Fitting an antibody Fv to a KTSC domain

How does an antibody grip a surface where oily and charged side chains sit side by side? That is the problem posed by this site on a KTSC domain-containing protein from Pseudomonadota, which mixes phenylalanine, leucine and valine with glutamates and arginines. Covering a nonpolar group usually pays, but pulling a charge out of water is costly unless it finds a partner.

Every structure and binding outcome here is a computed prediction, with no measurement behind it.

Target: MGINKGEAFAARDIYIDYDFEEVTYRWDHREQKIYVKFYGDQELTDPVAHDNRLYNEALRFGREITREQYEQGFVRR

Starting Fv: VH: QVQLVQSGAEVKKPGASVKVSCKAFGYTFTDRFMHWVRQAPGQGLEWVGWIYPDFGATRYAQKFQGRVTMTRDTSISTAYMELSRLRSDDTAVYYCARGNEGGRDPFSSWGQGTMVTVSS VL: DIQMTQSPSSVSASVGDRVTIACQASQYINKYVNWYQQRPGKAPQLLIYKASNLYSGVPSRFSGSGSGTDFTLTINSLQPEDFATYYCQQGMSTPVTFGGGTKLEIK

Predicted structure:
Amino acid sequence: MGINKGEAFAARDIYIDYDFEEVTYRWDHREQKIYVKFYGDQELTDPVAHDNRLYNEALRFGREITREQYEQGFVRR
Amino acid sequence: QVQLVQSGAEVKKPGASVKVSCKAFGYTFTDRFMHWVRQAPGQGLEWVGWIYPDFGATRYAQKFQGRVTMTRDTSISTAYMELSRLRSDDTAVYYCARGNEGGRDPFSSWGQGTMVTVSS
Amino acid sequence: DIQMTQSPSSVSASVGDRVTIACQASQYINKYVNWYQQRPGKAPQLLIYKASNLYSGVPSRFSGSGSGTDFTLTINSLQPEDFATYYCQQGMSTPVTFGGGTKLEIK
């Protein structure tokens, strides 16, 4: 299951869970920036490059989650 | 092609700190997780933690939390592991190891190891 | 944490023998087990990844099998260079954990 990059990325924030690597991402559609949050950690302050390998794996193999799920965070296994 | 070259052996007293380096060659340093694994003399392999160099994100095994710090310098493709408040049972060979694509899967490349000896 | 129980802890064998090493995970890990060979004084080297995939350059006498919680490494027609210590490792979750090792000695 992957994330569809189309028009949704222009229209709204998108939150991604990639549980295989225990990492989540937030797309800020207004800033056009990507932020990363590993399970059990706070969101990192610096944005992620659009061509970052781990982020692109998350787009391909991850799942979309809600803002609430992203903000609550996931538990490390 | 892929090569990880570690800093030399260290002899330390209890209570000191040690910082081991691991310089990466032959791949894009920021694209892969770097793991640290140790092996006490005559013992098995024990995972210490990982760093993801592009973000600087880290994760440590519980027993090292609070004593280990993993950092990197992306300008020289080098990862570091610092272990503080050393004890005699920290005597081990410390390896850096790079995962395959996707980060945390098999350790396909290992450094040569750095012997850290902690004795009074 | 996922514990990896490896057996036997040591085995004595002759050149030409077939050796099987077992590894059991404390919980389901799908096929995310890797196998390493470590010669004395050297770093570990990857042999098998994802239970059954032979890493590049590894001789075909090595094979891996298993899924779920039970995994095996098999060495067919043992060679002198195969006398080493073998470790399994789970790649399902952190903390990354290894089996206790199997020392393969010449008889």

Antibody residues are marked VH or VL and numbered sequentially along each chain. Unmarked residues belong to the target. Each variant is compared with the parent, meaning the best design so far.

1. Q: VH G102, in CDR-H3, only grazes the target's E21 and E57. Does the VH G102→K variant gain or lose affinity? A: It is predicted to lose affinity, so the parent stays. Lysine looks like a natural partner for two glutamates, but no reliable pose emerges. The loop may need glycine's small size or flexibility here.

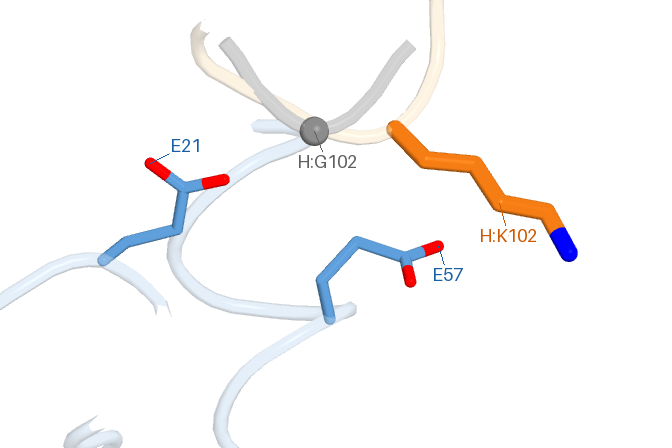
VH G102→K near E21 and E57, with the old residue in gray, the new one in orange and the target's residues in blue. In every panel, a dashed line is a polar contact in that particular model; a bond that most other predictions lack is treated as absent in the text.

2. Q: VH R104, in CDR-H3, hydrogen-bonds to the F20 backbone, rests against E21 and forms a salt bridge with E22. Would VH R104→L raise or lower binding? A: Lower it sharply, by prediction, and the change is dropped. The variant's placement is uncertain, but leucine probably lacks the reach and polar tip that suit this acidic stretch.

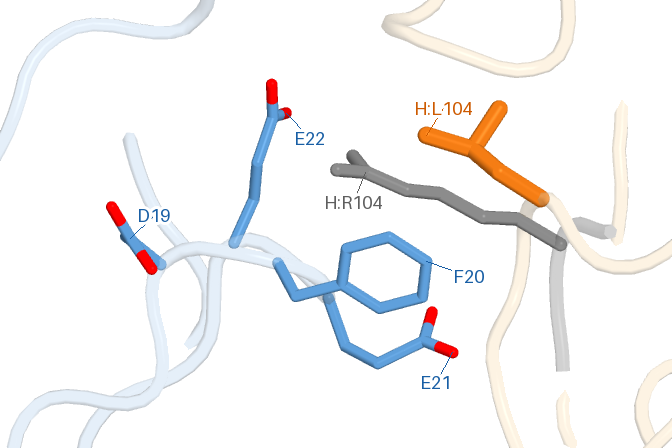
VH R104→L overlaid on the parent's pose, beside target D19, F20, E21 and E22.

3. Q: VH R104 engages F20, E21 and E22, while VL S93, in CDR-L3, brushes E22 and R77. Would VH R104→A + VL S93→R be a gain or a loss? A: A large predicted loss, so neither is kept. Adding an arginine on VL apparently cannot replace the one removed from VH, though the two effects cannot be separated and there is no dependable pose to inspect.

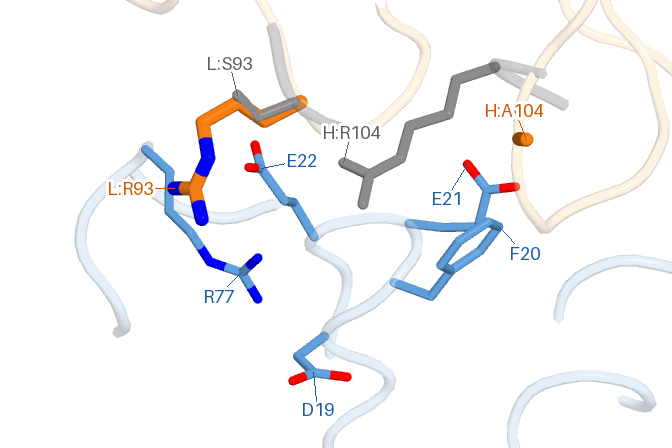
VH R104→A + VL S93→R overlaid on the parent's pose, with target D19, F20, E21, E22 and R77.

4. Q: VH G102 lies just within reach of E21 and E57. What does VH G102→Y do to the interaction? A: It loosens the modelled interaction greatly, and glycine stays. No clear binding geometry results. With both a charged chain and an aromatic ring faring badly, limited room or backbone strain is a plausible cause.

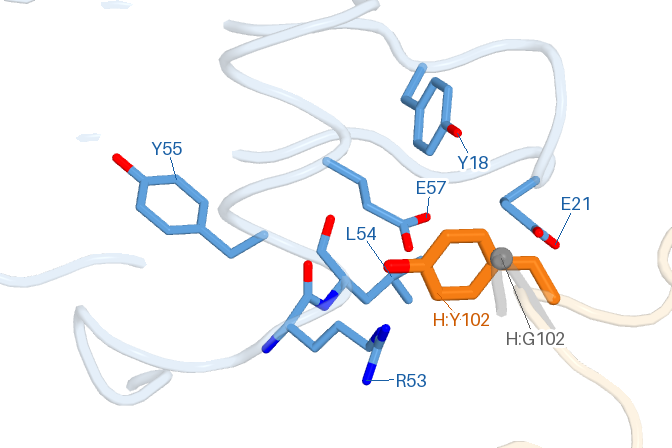
VH G102→Y overlaid on the parent's pose, among target Y18, E21, R53, L54, Y55 and E57.

5. Q: VH F55, in CDR-H2, nestles against V36, F38, V48 and N52, while VH G102 skims E21 and E57. How would VH F55→L + VH G102→N change the interaction? A: It is expected to weaken it severely, so the parent stands. The new contacts are unresolved. Reduced nonpolar coverage, a stiffer CDR-H3 or both could be responsible.

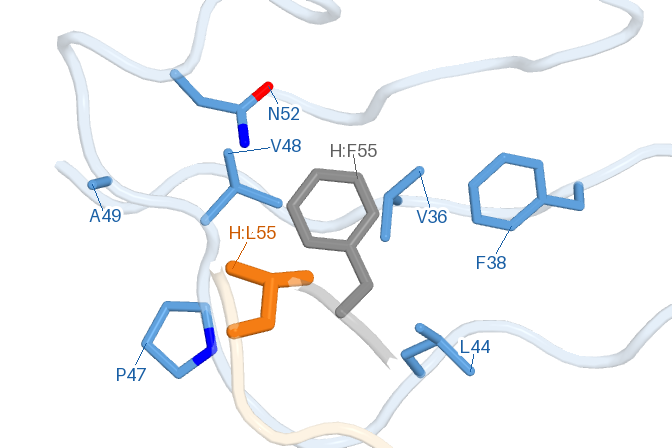
VH F55→L with nearby target residues including V36, F38, V48 and N52.

6. Q: VH Y52, in CDR-H2, hydrogen-bonds to N52 and leans on L54. VH D105, in CDR-H3, makes faint contact with F20. Is binding tighter, looser or the same with VH Y52→L + VH D105→P? A: Much looser, as computed, and both are discarded. Leucine cannot make tyrosine's hydrogen bond and proline may distort the loop, but without a trustworthy pose both explanations are conjecture.

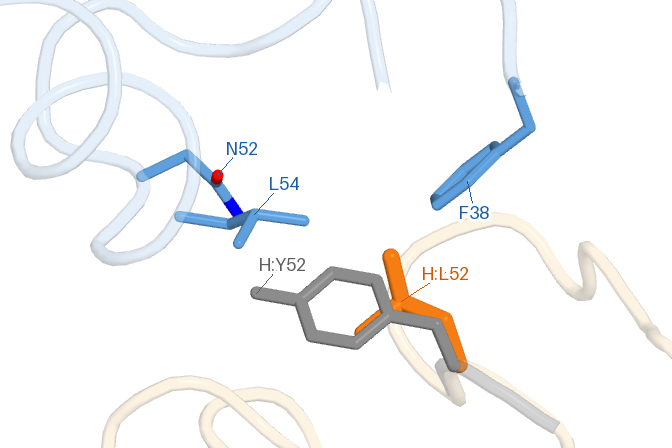
VH Y52→L overlaid on the parent's pose, next to target F38, N52 and L54.

7. Q: VH R104 spans F20, E21 and E22. Does the VH R104→G variant gain or lose affinity? A: It loses a great deal of predicted affinity, and arginine remains. The model finds no convincing fit. Glycine removes the side chain entirely, which suggests that leucine's problem is missing contacts more than awkward shape.

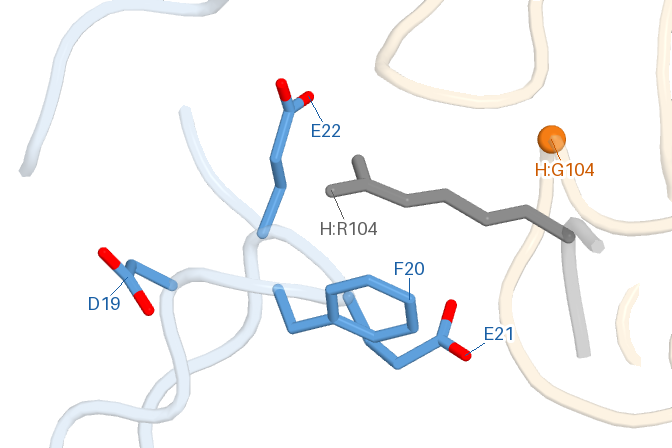
VH R104→G overlaid on the parent's pose, beside target D19, F20, E21 and E22.

8. Q: VH R59, in CDR-H2, forms a salt bridge with E22, hydrogen-bonds to the Y39 backbone and lies against the similarly charged R76. Would VH R59→G raise or lower binding? A: It is predicted to lower it steeply, so the parent is retained. No firm pose is available, but the two polar links are probably worth more than any relief from repulsion by R76.

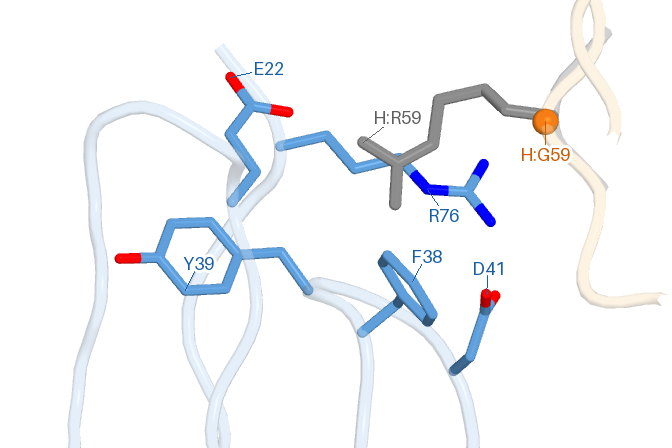
VH R59→G overlaid on the parent's pose, with target E22, F38, Y39, D41 and R76.

9. Q: VH E101, in CDR-H3, forms a salt bridge with R53 but sits near the negative E57. Would VH E101→G be a gain or a loss? A: A predicted gain, and this variant becomes the parent. The backbone of VH G101 hydrogen-bonds to E21. Removing an acid near E57 and freeing the loop seem to outweigh two lost salt bridges: the one to R53, and another between VH R104 and E22. The value of VH R104 therefore probably goes beyond that charge pair.

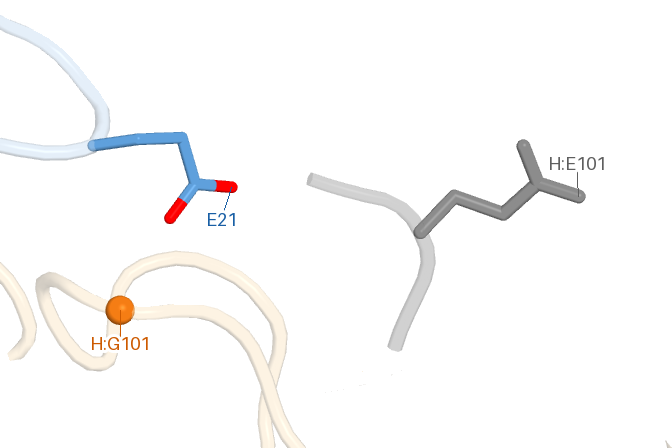
VH E101→G near target E21, with the earlier antibody overlaid on the variant's pose.

10. Q: VH Y52 hydrogen-bonds to N52 and contacts L54. What does VH Y52→F do to the interaction? A: It loosens it substantially in the model, so tyrosine stays. Although the bound arrangement is uncertain, only a hydroxyl has been removed, which points to the hydrogen bond with N52 as important.

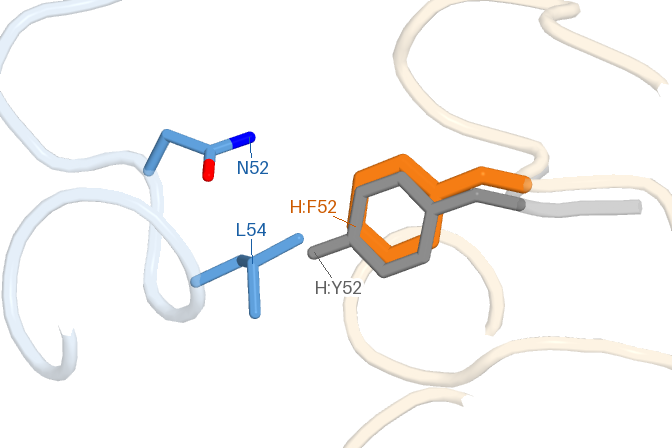
VH Y52→F beside target N52 and L54.

11. Q: VH F55 covers V36, F38, V48 and N52. How would VH F55→L alone change the interaction? A: It would weaken it greatly, according to the prediction, and is not adopted. There is no reliable pose, but leucine likely fills this patch less well than a broad, flat ring. This change could thus account for variant 5's loss, leaving the effect of VH G102→N unknown.

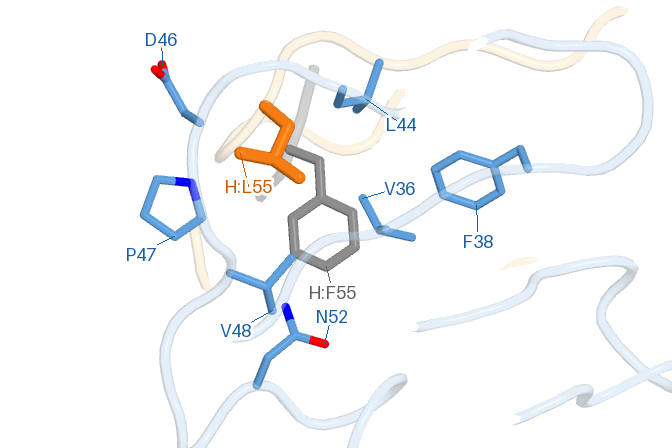
VH F55→L among target residues including V36, F38, L44, V48 and N52.

12. Q: VH N100, in CDR-H3, touches and hydrogen-bonds to E21, while VL M92, in CDR-L3, scarcely reaches E22 and R77. What is the verdict on VH N100→E + VL M92→Y: tighter, looser or the same? A: Tighter, as computed, and both changes pass into the parent. VH E100 has no lasting target contact, whereas VL Y92 lies against R77 and forms a backbone hydrogen bond with it. Elsewhere, VH F55 picks up Y25, VH R104 meets R77, and VH D105 now sits close to the like-charged E21. The extra packing may explain the gain, but neither change can be credited alone.

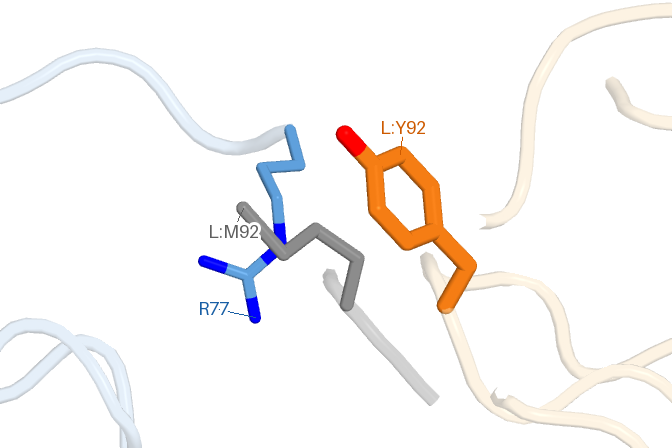
VL M92→Y beside target R77.

13. Q: VH D105 is an acid with another acid, E21, nearby. Does the VH D105→R variant gain or lose affinity? A: It gains a great deal of predicted affinity and becomes the parent. VH R105 presses against F20 and E21 and forms salt bridges with both E21 and E57. Reversing the charge likely turns repulsion into attraction, while the longer side chain adds contact surface.

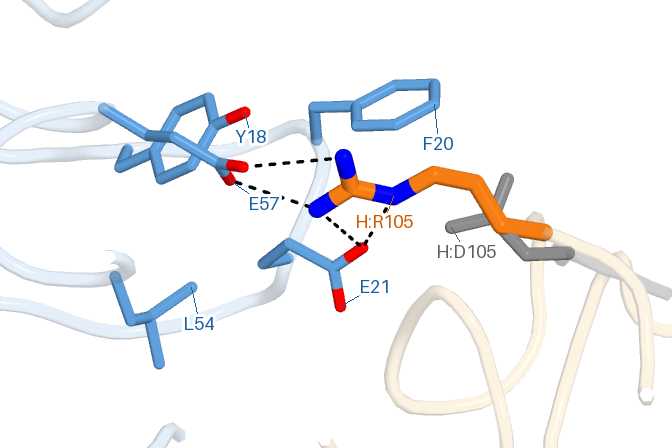
VH D105→R with target Y18, F20, E21, L54 and E57.

14. Q: VH Y52 still bonds to N52 and rests on L54. Would VH Y52→M raise or lower binding? A: It is expected to lower it, so the parent is unchanged. VH M52 makes only glancing contact with N52 and L54. Methionine apparently reproduces neither the hydroxyl's bond nor the ring's fit.

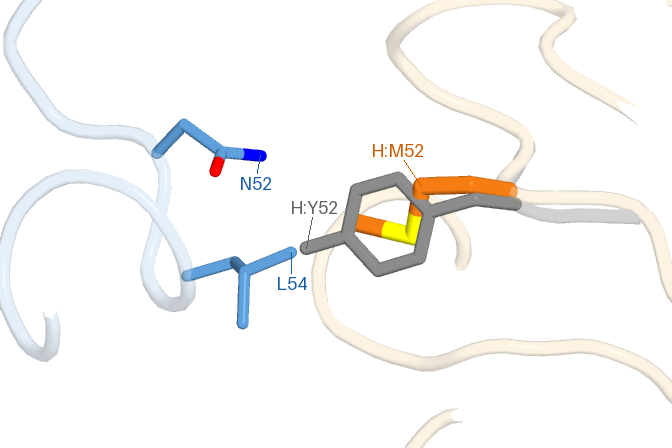
VH Y52→M beside target N52 and L54.

15. Q: With VH Y52 contacting N52 and L54 as before, would VH Y52→N be a gain or a loss? A: A large computed loss, and tyrosine is kept. The variant has no well-defined pose. Asparagine can form hydrogen bonds, but is probably too short to stand in for tyrosine.

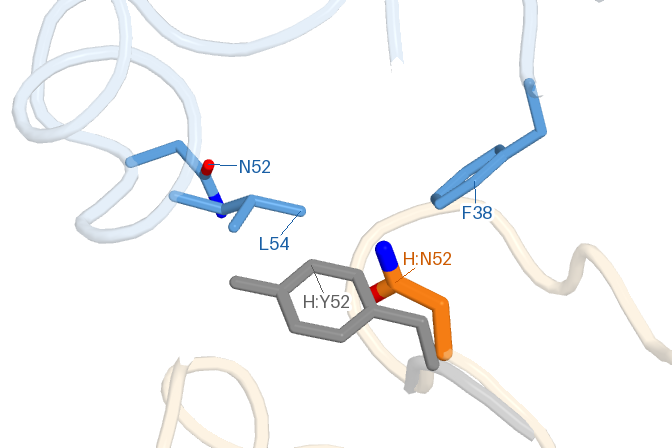
VH Y52→N overlaid on the parent's pose, with target F38, N52 and L54.

The best design overall is variant 13, carrying VH N100→E + VH E101→G + VH D105→R + VL M92→Y. It is predicted to bind far better than the starting Fv, and its interface is modelled with confidence.

Final Fv: VH: QVQLVQSGAEVKKPGASVKVSCKAFGYTFTDRFMHWVRQAPGQGLEWVGWIYPDFGATRYAQKFQGRVTMTRDTSISTAYMELSRLRSDDTAVYYCARGEGGGRRPFSSWGQGTMVTVSS VL: DIQMTQSPSSVSASVGDRVTIACQASQYINKYVNWYQQRPGKAPQLLIYKASNLYSGVPSRFSGSGSGTDFTLTINSLQPEDFATYYCQQGYSTPVTFGGGTKLEIK

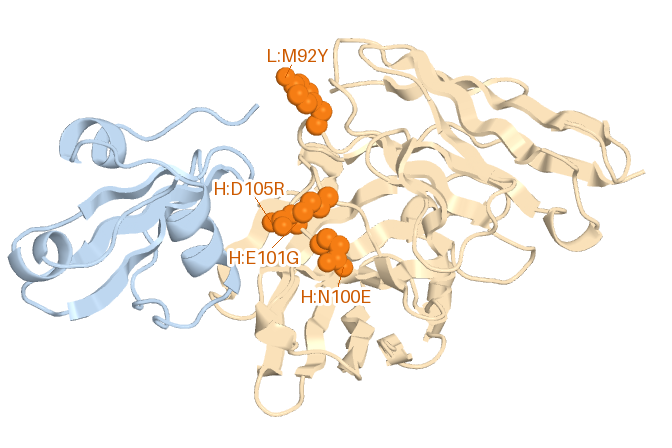
The whole final complex, with the target in pale blue, the antibody in pale orange and side chains that differ from the start as orange spheres.

So what does this target want? In CDR-H2, the predictions favor phenylalanine at VH 55, over the patch around V36, F38 and V48, and tyrosine at VH 52, with a ring for L54 and a hydroxyl for N52. They also favor arginine at VH 59, which pairs with E22 and D41 in the final model. VH F33, VH W50 and VL Y32 add aromatic contacts, though no variant tests them.

In CDR-H3, the predictions favor glycines at VH 101 and 102, an arginine at VH 104 lying against F20 and R77, and another at VH 105 bridging E21 and E57. Tyrosine at VL 92 and glutamate at VH 100 are supported only as a pair. The models argue against acids at VH 101 or 105, large side chains at VH 102, and trimming the aromatics at VH 52 and 55 or the arginines at VH 59 and 104.